The target is the sulfur carrier protein ThiS from Saccharospirillaceae: MISIQINQTPVELVARCSVEEALRTVVQTQDGMALAVNGVVVPKSQWHQTLVAHGDELHLFRAVAGG

The starting binder is a nanobody, numbered sequentially along its chain: QVQLVESGGGLVQAGGSLRLSCAASGATSILIIMTWFRQAPGKEREFVAAVGSSGSFTTYLPSVKGRFTISRDNAKNTVYLQMSSLKPEDTAVYYCGGQLRYVPSSGAGRIYWGQGTQVTVSS

Predicted structure:
Amino acid sequence: MISIQINQTPVELVARCSVEEALRTVVQTQDGMALAVNGVVVPKSQWHQTLVAHGDELHLFRAVAGG
Amino acid sequence: QVQLVESGGGLVQAGGSLRLSCAASGATSILIIMTWFRQAPGKEREFVAAVGSSGSFTTYLPSVKGRFTISRDNAKNTVYLQMSSLKPEDTAVYYCGGQLRYVPSSGAGRIYWGQGTQVTVSS
């Protein structure tokens, strides 16, 4: 079992998994969202292959075009 | 509301092979992470392998990588652990685990465990 934080909220995961699976345990949709893991932005195309580890800090935020 | 039942454990000689199965029932369409853990006598429960909802990722305990393969058949709601080149140190009770995705009515994804199946590897 591992524990991570998503937007400063503790999240328990049964095992190491991709960030995509981790997000699906706590949000209904990932559409329009961007992600940083430990302060580093992870492109959405990489979410399926980027694994979380115990203690990781994830920040999920709305992605906007042109800022 | 999910039940996980392991099967396929037993006694096997070192160097042998065994396939564990974990049948899921209930709200299985929302199981997104499936895993195998094991616990040997006098030891803490140890992660063995995990697989994502579409099979898009797998992770393994380093000491079993290359010998064990986790897979899932979503049509049968079943997760497998194919164990090869078994060693006496693989002797343990093997537990299947699963985690649901977020559901608005239930909130964050709950984690479920099976009762375990014994694997004994003799030299």

Every structure and binding effect described here is a computational prediction, not a measurement.

The first candidate has leucine in place of Pro104, in the binder's CDR3 loop, and is predicted to bind less well than the starting sequence. Proline rests against the target's Gln28, whereas leucine finds no lasting partner, and several contacts elsewhere disappear. The rigid proline ring may help hold the loop in a useful shape. The starting design remains the parent sequence, the best so far and the one on which each candidate is built.

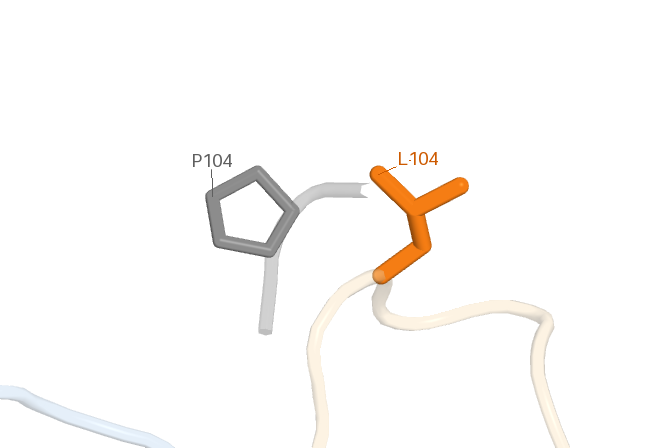
Leucine in place of Pro104, with the old binder overlaid on the new pose and no target residue near enough to draw; close-ups show old side chains in gray, new ones in orange and target residues in blue. Throughout, dashed lines are the polar contacts of just the one model drawn; only those that persist from model to model count as bonds in the text.

Once proline is introduced in place of Gly52 in CDR2, the modelled interaction stays about as strong. Glycine only grazes Glu21 on the target's helix, and proline packs against it, but the binder's Thr59 loses the target's Leu51. The gain and loss may cancel, and Gly52 is retained.

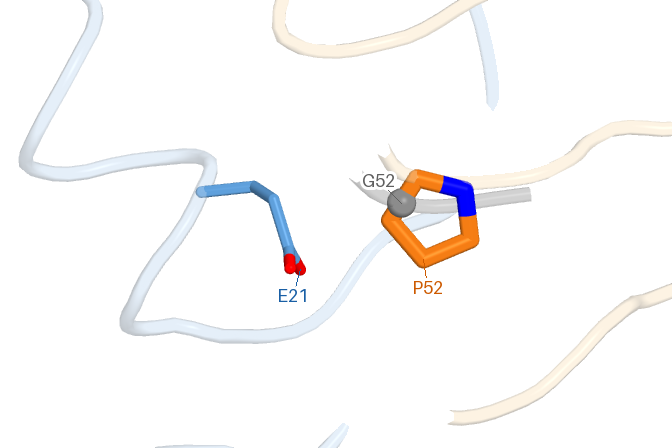
Proline in place of Gly52, beside target Glu21.

Consider next isoleucine in place of Thr35 in CDR1, with arginine in place of Ser53 and alanine in place of Ser56 in CDR2. Together they greatly harm predicted binding, and no reliable pose emerges. In the parent, Thr35 lies against the target's Val14 and Ala15, Ser53 hydrogen-bonds to its Arg24, and Ser56 skirts its Glu21 and His48. Crowding at position 35 or repulsion between two arginines could be responsible, but the mutations cannot be judged separately. All are discarded.

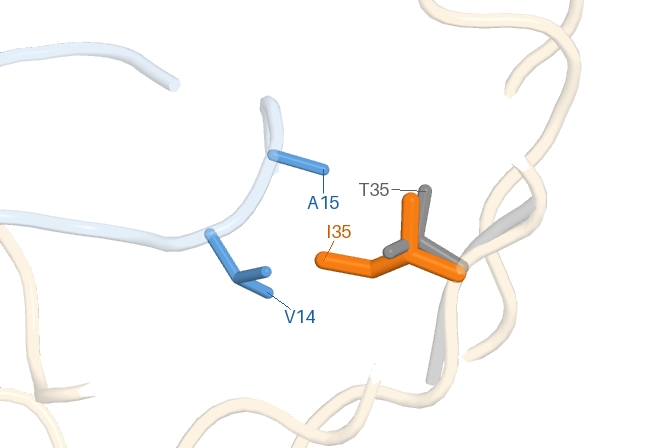
Isoleucine in place of Thr35, overlaid on the parent's pose with target Val14 and Ala15.

Glutamate in place of Gly98 in CDR3 amounts to a large predicted loss, leaving the binder without a dependable placement. Glycine makes only marginal contact with the target's Val14. A charged side chain probably lacks room here and would be costly to bury beside a hydrophobic residue, so glycine stays.

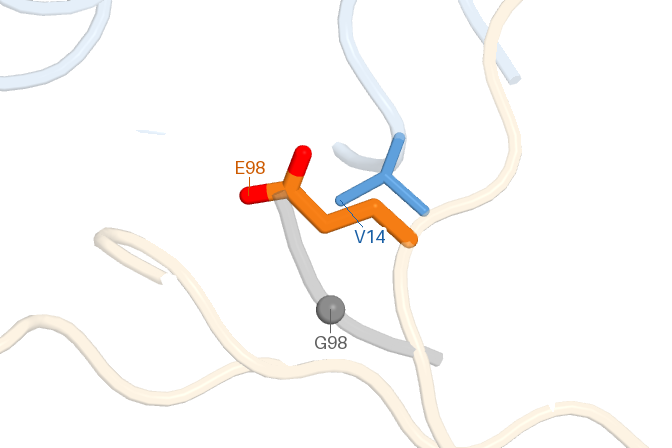
Glutamate in place of Gly98, overlaid on the parent's pose with target Val14.

Compared with the parent sequence, methionine in place of Thr35 is predicted to bind far worse. Threonine fits against the target's Val14 and Ala15, while the candidate yields no trustworthy complex. Both candidates that enlarge this residue and remove its hydroxyl fare badly, which suggests a tight space suited to threonine, although only this one tests the position alone.

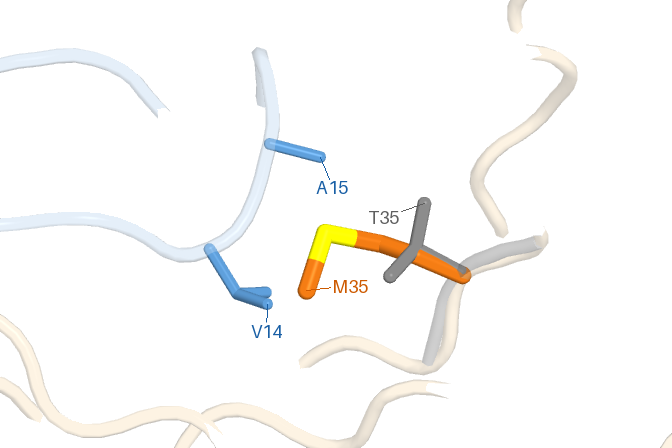
Methionine in place of Thr35, overlaid on the parent's pose with target Val14 and Ala15.

Carrying methionine in place of Ile111 in CDR3, the binder is expected to attach much less firmly, and its pose becomes uncertain. Isoleucine packs against the target's Met1, Glu12 and Val14. Methionine is also hydrophobic, but it is longer and unbranched, so shape seems to matter as well as polarity. The parent is unchanged.

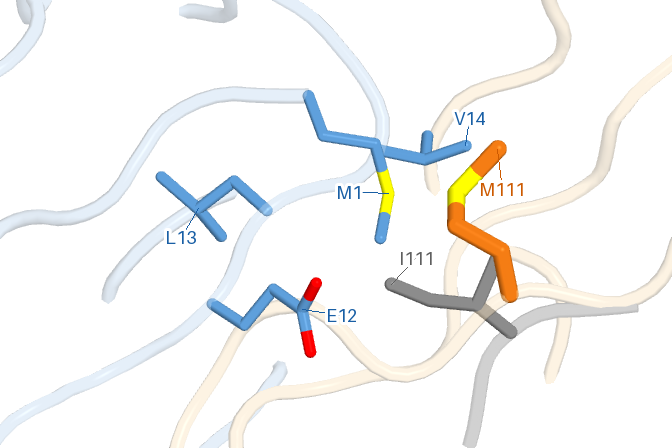
Methionine in place of Ile111, overlaid on the parent's pose with target Met1, Glu12, Leu13 and Val14.

Against the parent sequence, threonine in place of Gln99 in CDR3 likely loses a great deal of binding. Glutamine hydrogen-bonds to the target backbone at Glu12 and Val14 and packs against Leu13, Val14 and Thr25. No convincing pose is found with threonine, which is polar but presumably too short to reach the same backbone groups. Gln99 is kept.

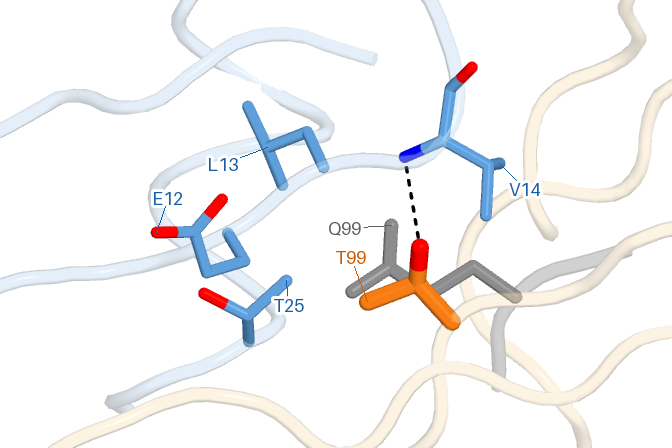
Threonine in place of Gln99, with target Glu12, Leu13, Val14 and Thr25.

Once isoleucine is introduced in place of Arg101 in CDR3, the modelled interaction strengthens. The binder's arginine packs against the target's Arg24, bringing two positive charges together. Isoleucine keeps the packing without the charge, and relief of that repulsion plausibly outweighs the contacts lost elsewhere, including the hydrogen bond from the binder's Ser53 to Arg24. This candidate becomes the parent sequence.

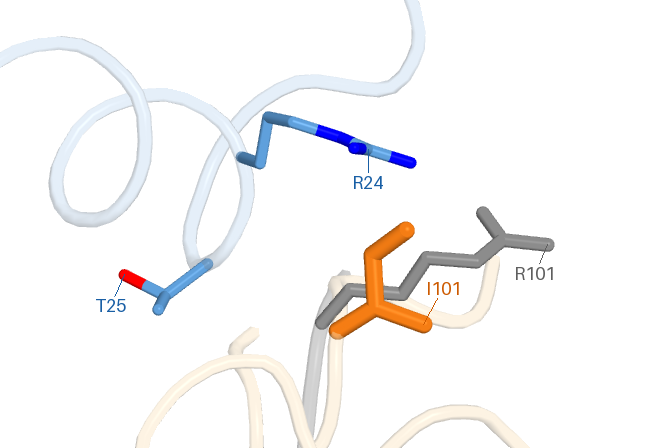
Isoleucine in place of Arg101, with target Arg24 and Thr25.

Now take leucine in place of Ile32 in CDR1, with proline in place of Ala108 and threonine in place of Ile111 in CDR3. The combination severely hurts predicted binding and gives no reliable complex. In the parent, Ile32 meets the target's Glu21 and Arg24, Ala108 brushes Thr25 and Val26, and Ile111 covers Met1, Glu12 and Val14. Shrinking Ile111 is a reasonable suspect, given that position's sensitivity, but either accompanying mutation could contribute. None is carried forward.

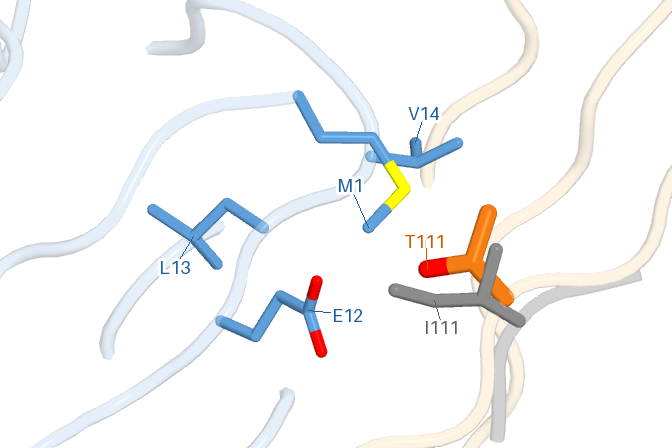
Threonine in place of Ile111, overlaid on the parent's pose with target Met1, Glu12, Leu13 and Val14.

Serine in place of Gly52 amounts to a loss for predicted binding. Like glycine, it scarcely reaches the target's Glu21, and meanwhile the binder's Ile33 loses Glu21 and its Trp113 loses Met1. Proline was tolerated here, so size alone is an unlikely cause. Serine may unsettle the fit without adding the packing that proline supplies, and it is rejected.

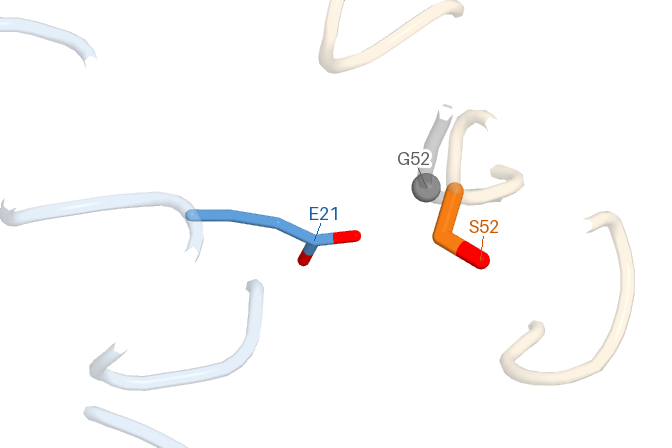
Serine in place of Gly52, beside target Glu21.

Compared with the parent sequence, tryptophan in place of Gln99 is predicted to bind far worse, with no credible pose. Its bulky ring cannot reproduce the amide that lets glutamine both donate and accept hydrogen bonds along the target backbone. Since a smaller and a larger replacement both fare poorly, the site appears to need glutamine's particular reach and chemistry.

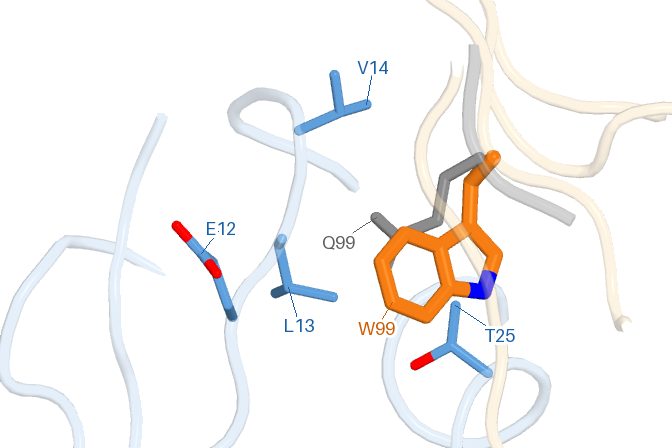
Tryptophan in place of Gln99, overlaid on the parent's pose with target Glu12, Leu13, Val14 and Thr25.

Carrying tyrosine in place of Ala50 in CDR2, the binder is expected to attach about as firmly as before. Alanine lies at the fringe of the target's Ala15 and Arg16. Tyrosine packs against Cys17, Glu21 and Leu51 and hydrogen-bonds to Glu21 and the Ser18 backbone. Some neighbours gain contacts too, but the binder's Ile33, Thr35 and Phe57 each lose one. The ring may partly displace existing interactions, and Ala50 remains.

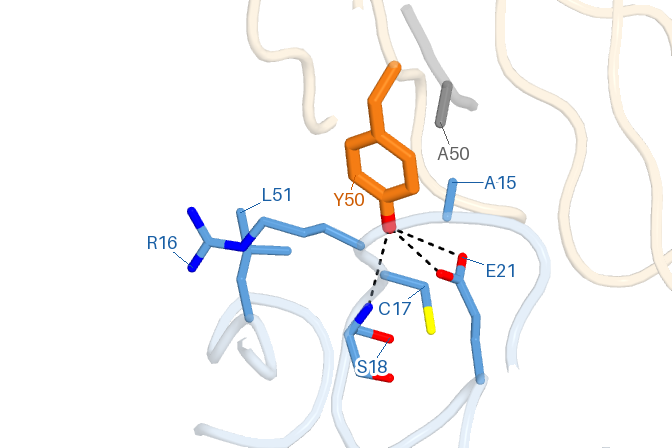
Tyrosine in place of Ala50, with target Ala15, Arg16, Cys17, Ser18, Glu21 and Leu51.

Against the parent sequence, methionine in place of Phe57 in CDR2 likely wins on binding. Phenylalanine packs against the target's Arg16, Cys17 and Leu51, whereas methionine keeps Leu51 and reaches Gln49. The backbone of the binder's Ser53 gains a hydrogen bond to the target's Glu21, while Ile33 loses contact with that residue. A slimmer, nonaromatic side chain may let CDR2 settle more comfortably. Met57 joins Ile101 in the parent sequence.

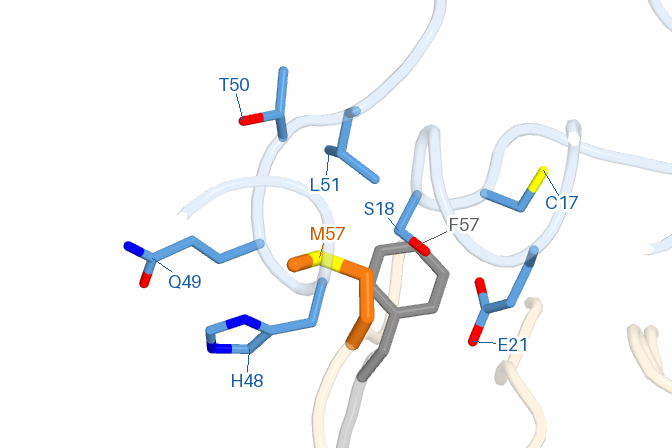
Methionine in place of Phe57, with target residues including Cys17, Gln49 and Leu51.

Once leucine is introduced in place of Met57, the modelled interaction persists essentially unaltered. Leucine holds on to the target's Leu51 and trades Gln49 for Ser18. Either medium-sized hydrophobic side chain seems to serve, with Leu51 as the shared partner. The parent keeps methionine.

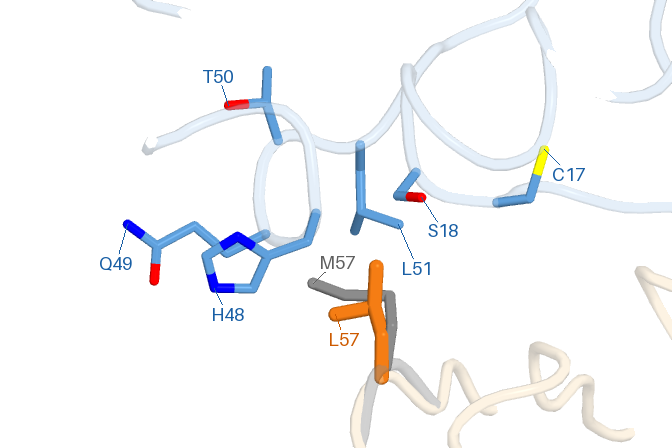
Leucine in place of Met57, with target residues including Ser18, Gln49 and Leu51.

Consider lysine in place of Ile33 in CDR1. It greatly harms predicted binding, and the binder can no longer be placed with confidence. Isoleucine sits against the target's Val14 and Cys17, a largely nonpolar surface where lysine would probably bury an uncompensated charge. Ile33 is retained.

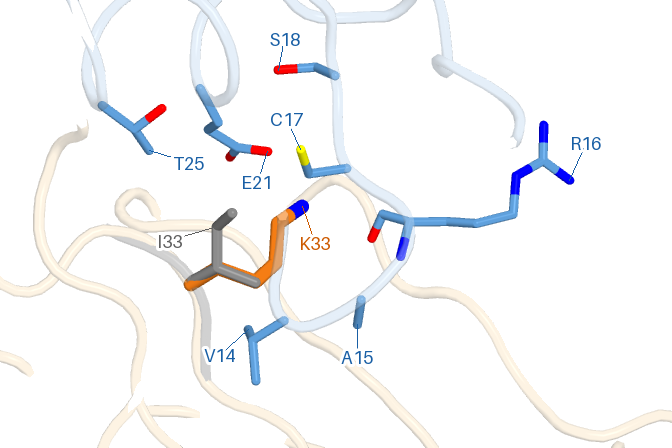
Lysine in place of Ile33, overlaid on the parent's pose with target residues including Val14, Cys17 and Glu21.

Leucine in place of Met57, together with isoleucine in place of Leu100 and tryptophan in place of Tyr102 in CDR3, amounts to a gain for predicted binding. Leu57 again meets the target's Ser18 and Leu51, and position 100 still only grazes Thr25. Tryptophan preserves tyrosine's backbone hydrogen bond with the target's Arg24 and its packing on Val26, Val27 and Gln28, but gives up Thr25. The binder's framework residue Phe37 also gains contact with the target's Met1.

Because Leu57 alone was neutral, the benefit probably involves one or both CDR3 mutations. The broader tryptophan ring may cover the target better, but the contacts do not establish this. All three mutations are kept.

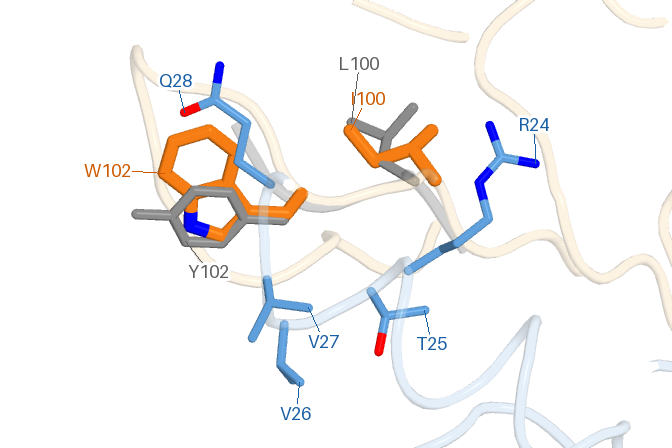
Tryptophan in place of Tyr102 and isoleucine in place of Leu100, with target Arg24, Thr25, Val26, Val27 and Gln28.

This candidate is the best overall. It differs from the start by Leu57, Ile100, Ile101 and Trp102, has a confidently modelled interface and is predicted to bind far better than the starting nanobody.

Its sequence is: QVQLVESGGGLVQAGGSLRLSCAASGATSILIIMTWFRQAPGKEREFVAAVGSSGSLTTYLPSVKGRFTISRDNAKNTVYLQMSSLKPEDTAVYYCGGQIIWVPSSGAGRIYWGQGTQVTVSS

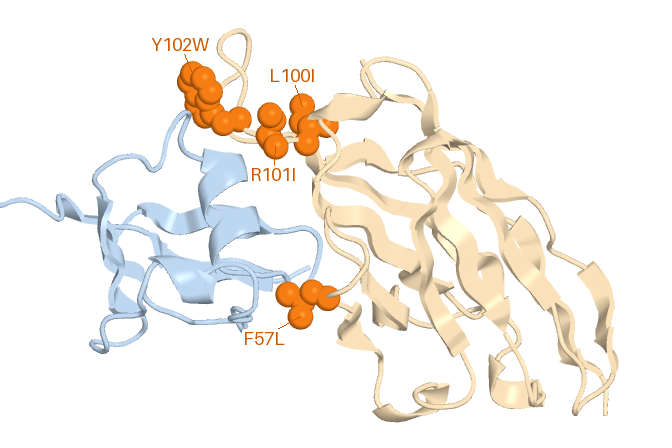
The final complex, with the target in pale blue, the binder in pale orange and side chains that differ from the start as orange spheres.

For this target, the predictions favor closely fitted, mostly nonpolar packing around its Met1, Val14, Ala15 and Cys17. The binder supplies this through Ile33, Thr35 and Ile111, supported by framework residues Phe37, Phe47 and Trp113, with glycine leaving room at position 98. Glutamine is favored at binder position 99, where it hydrogen-bonds to the target backbone at Glu12 and Val14.

Along the target's helix, the models favor an uncharged, hydrophobic residue at binder position 101 facing Arg24. They retain an aromatic residue at 102 over the target's Val26 to Gln28, proline at 104, and backbone hydrogen bonds from binder positions 53, 102 and 109 to Glu21, Arg24 and Thr25 respectively. Near the target's Leu51, methionine or leucine suits binder position 57.

The predictions disfavor a positive charge facing the target's Arg24, charged residues at binder positions 33 and 98, serine at 52, extra bulk at 35, and reshaping of the side chains at 99 and 111. Added contacts, such as those of tyrosine at 50, need not improve predicted binding when existing ones are lost in exchange.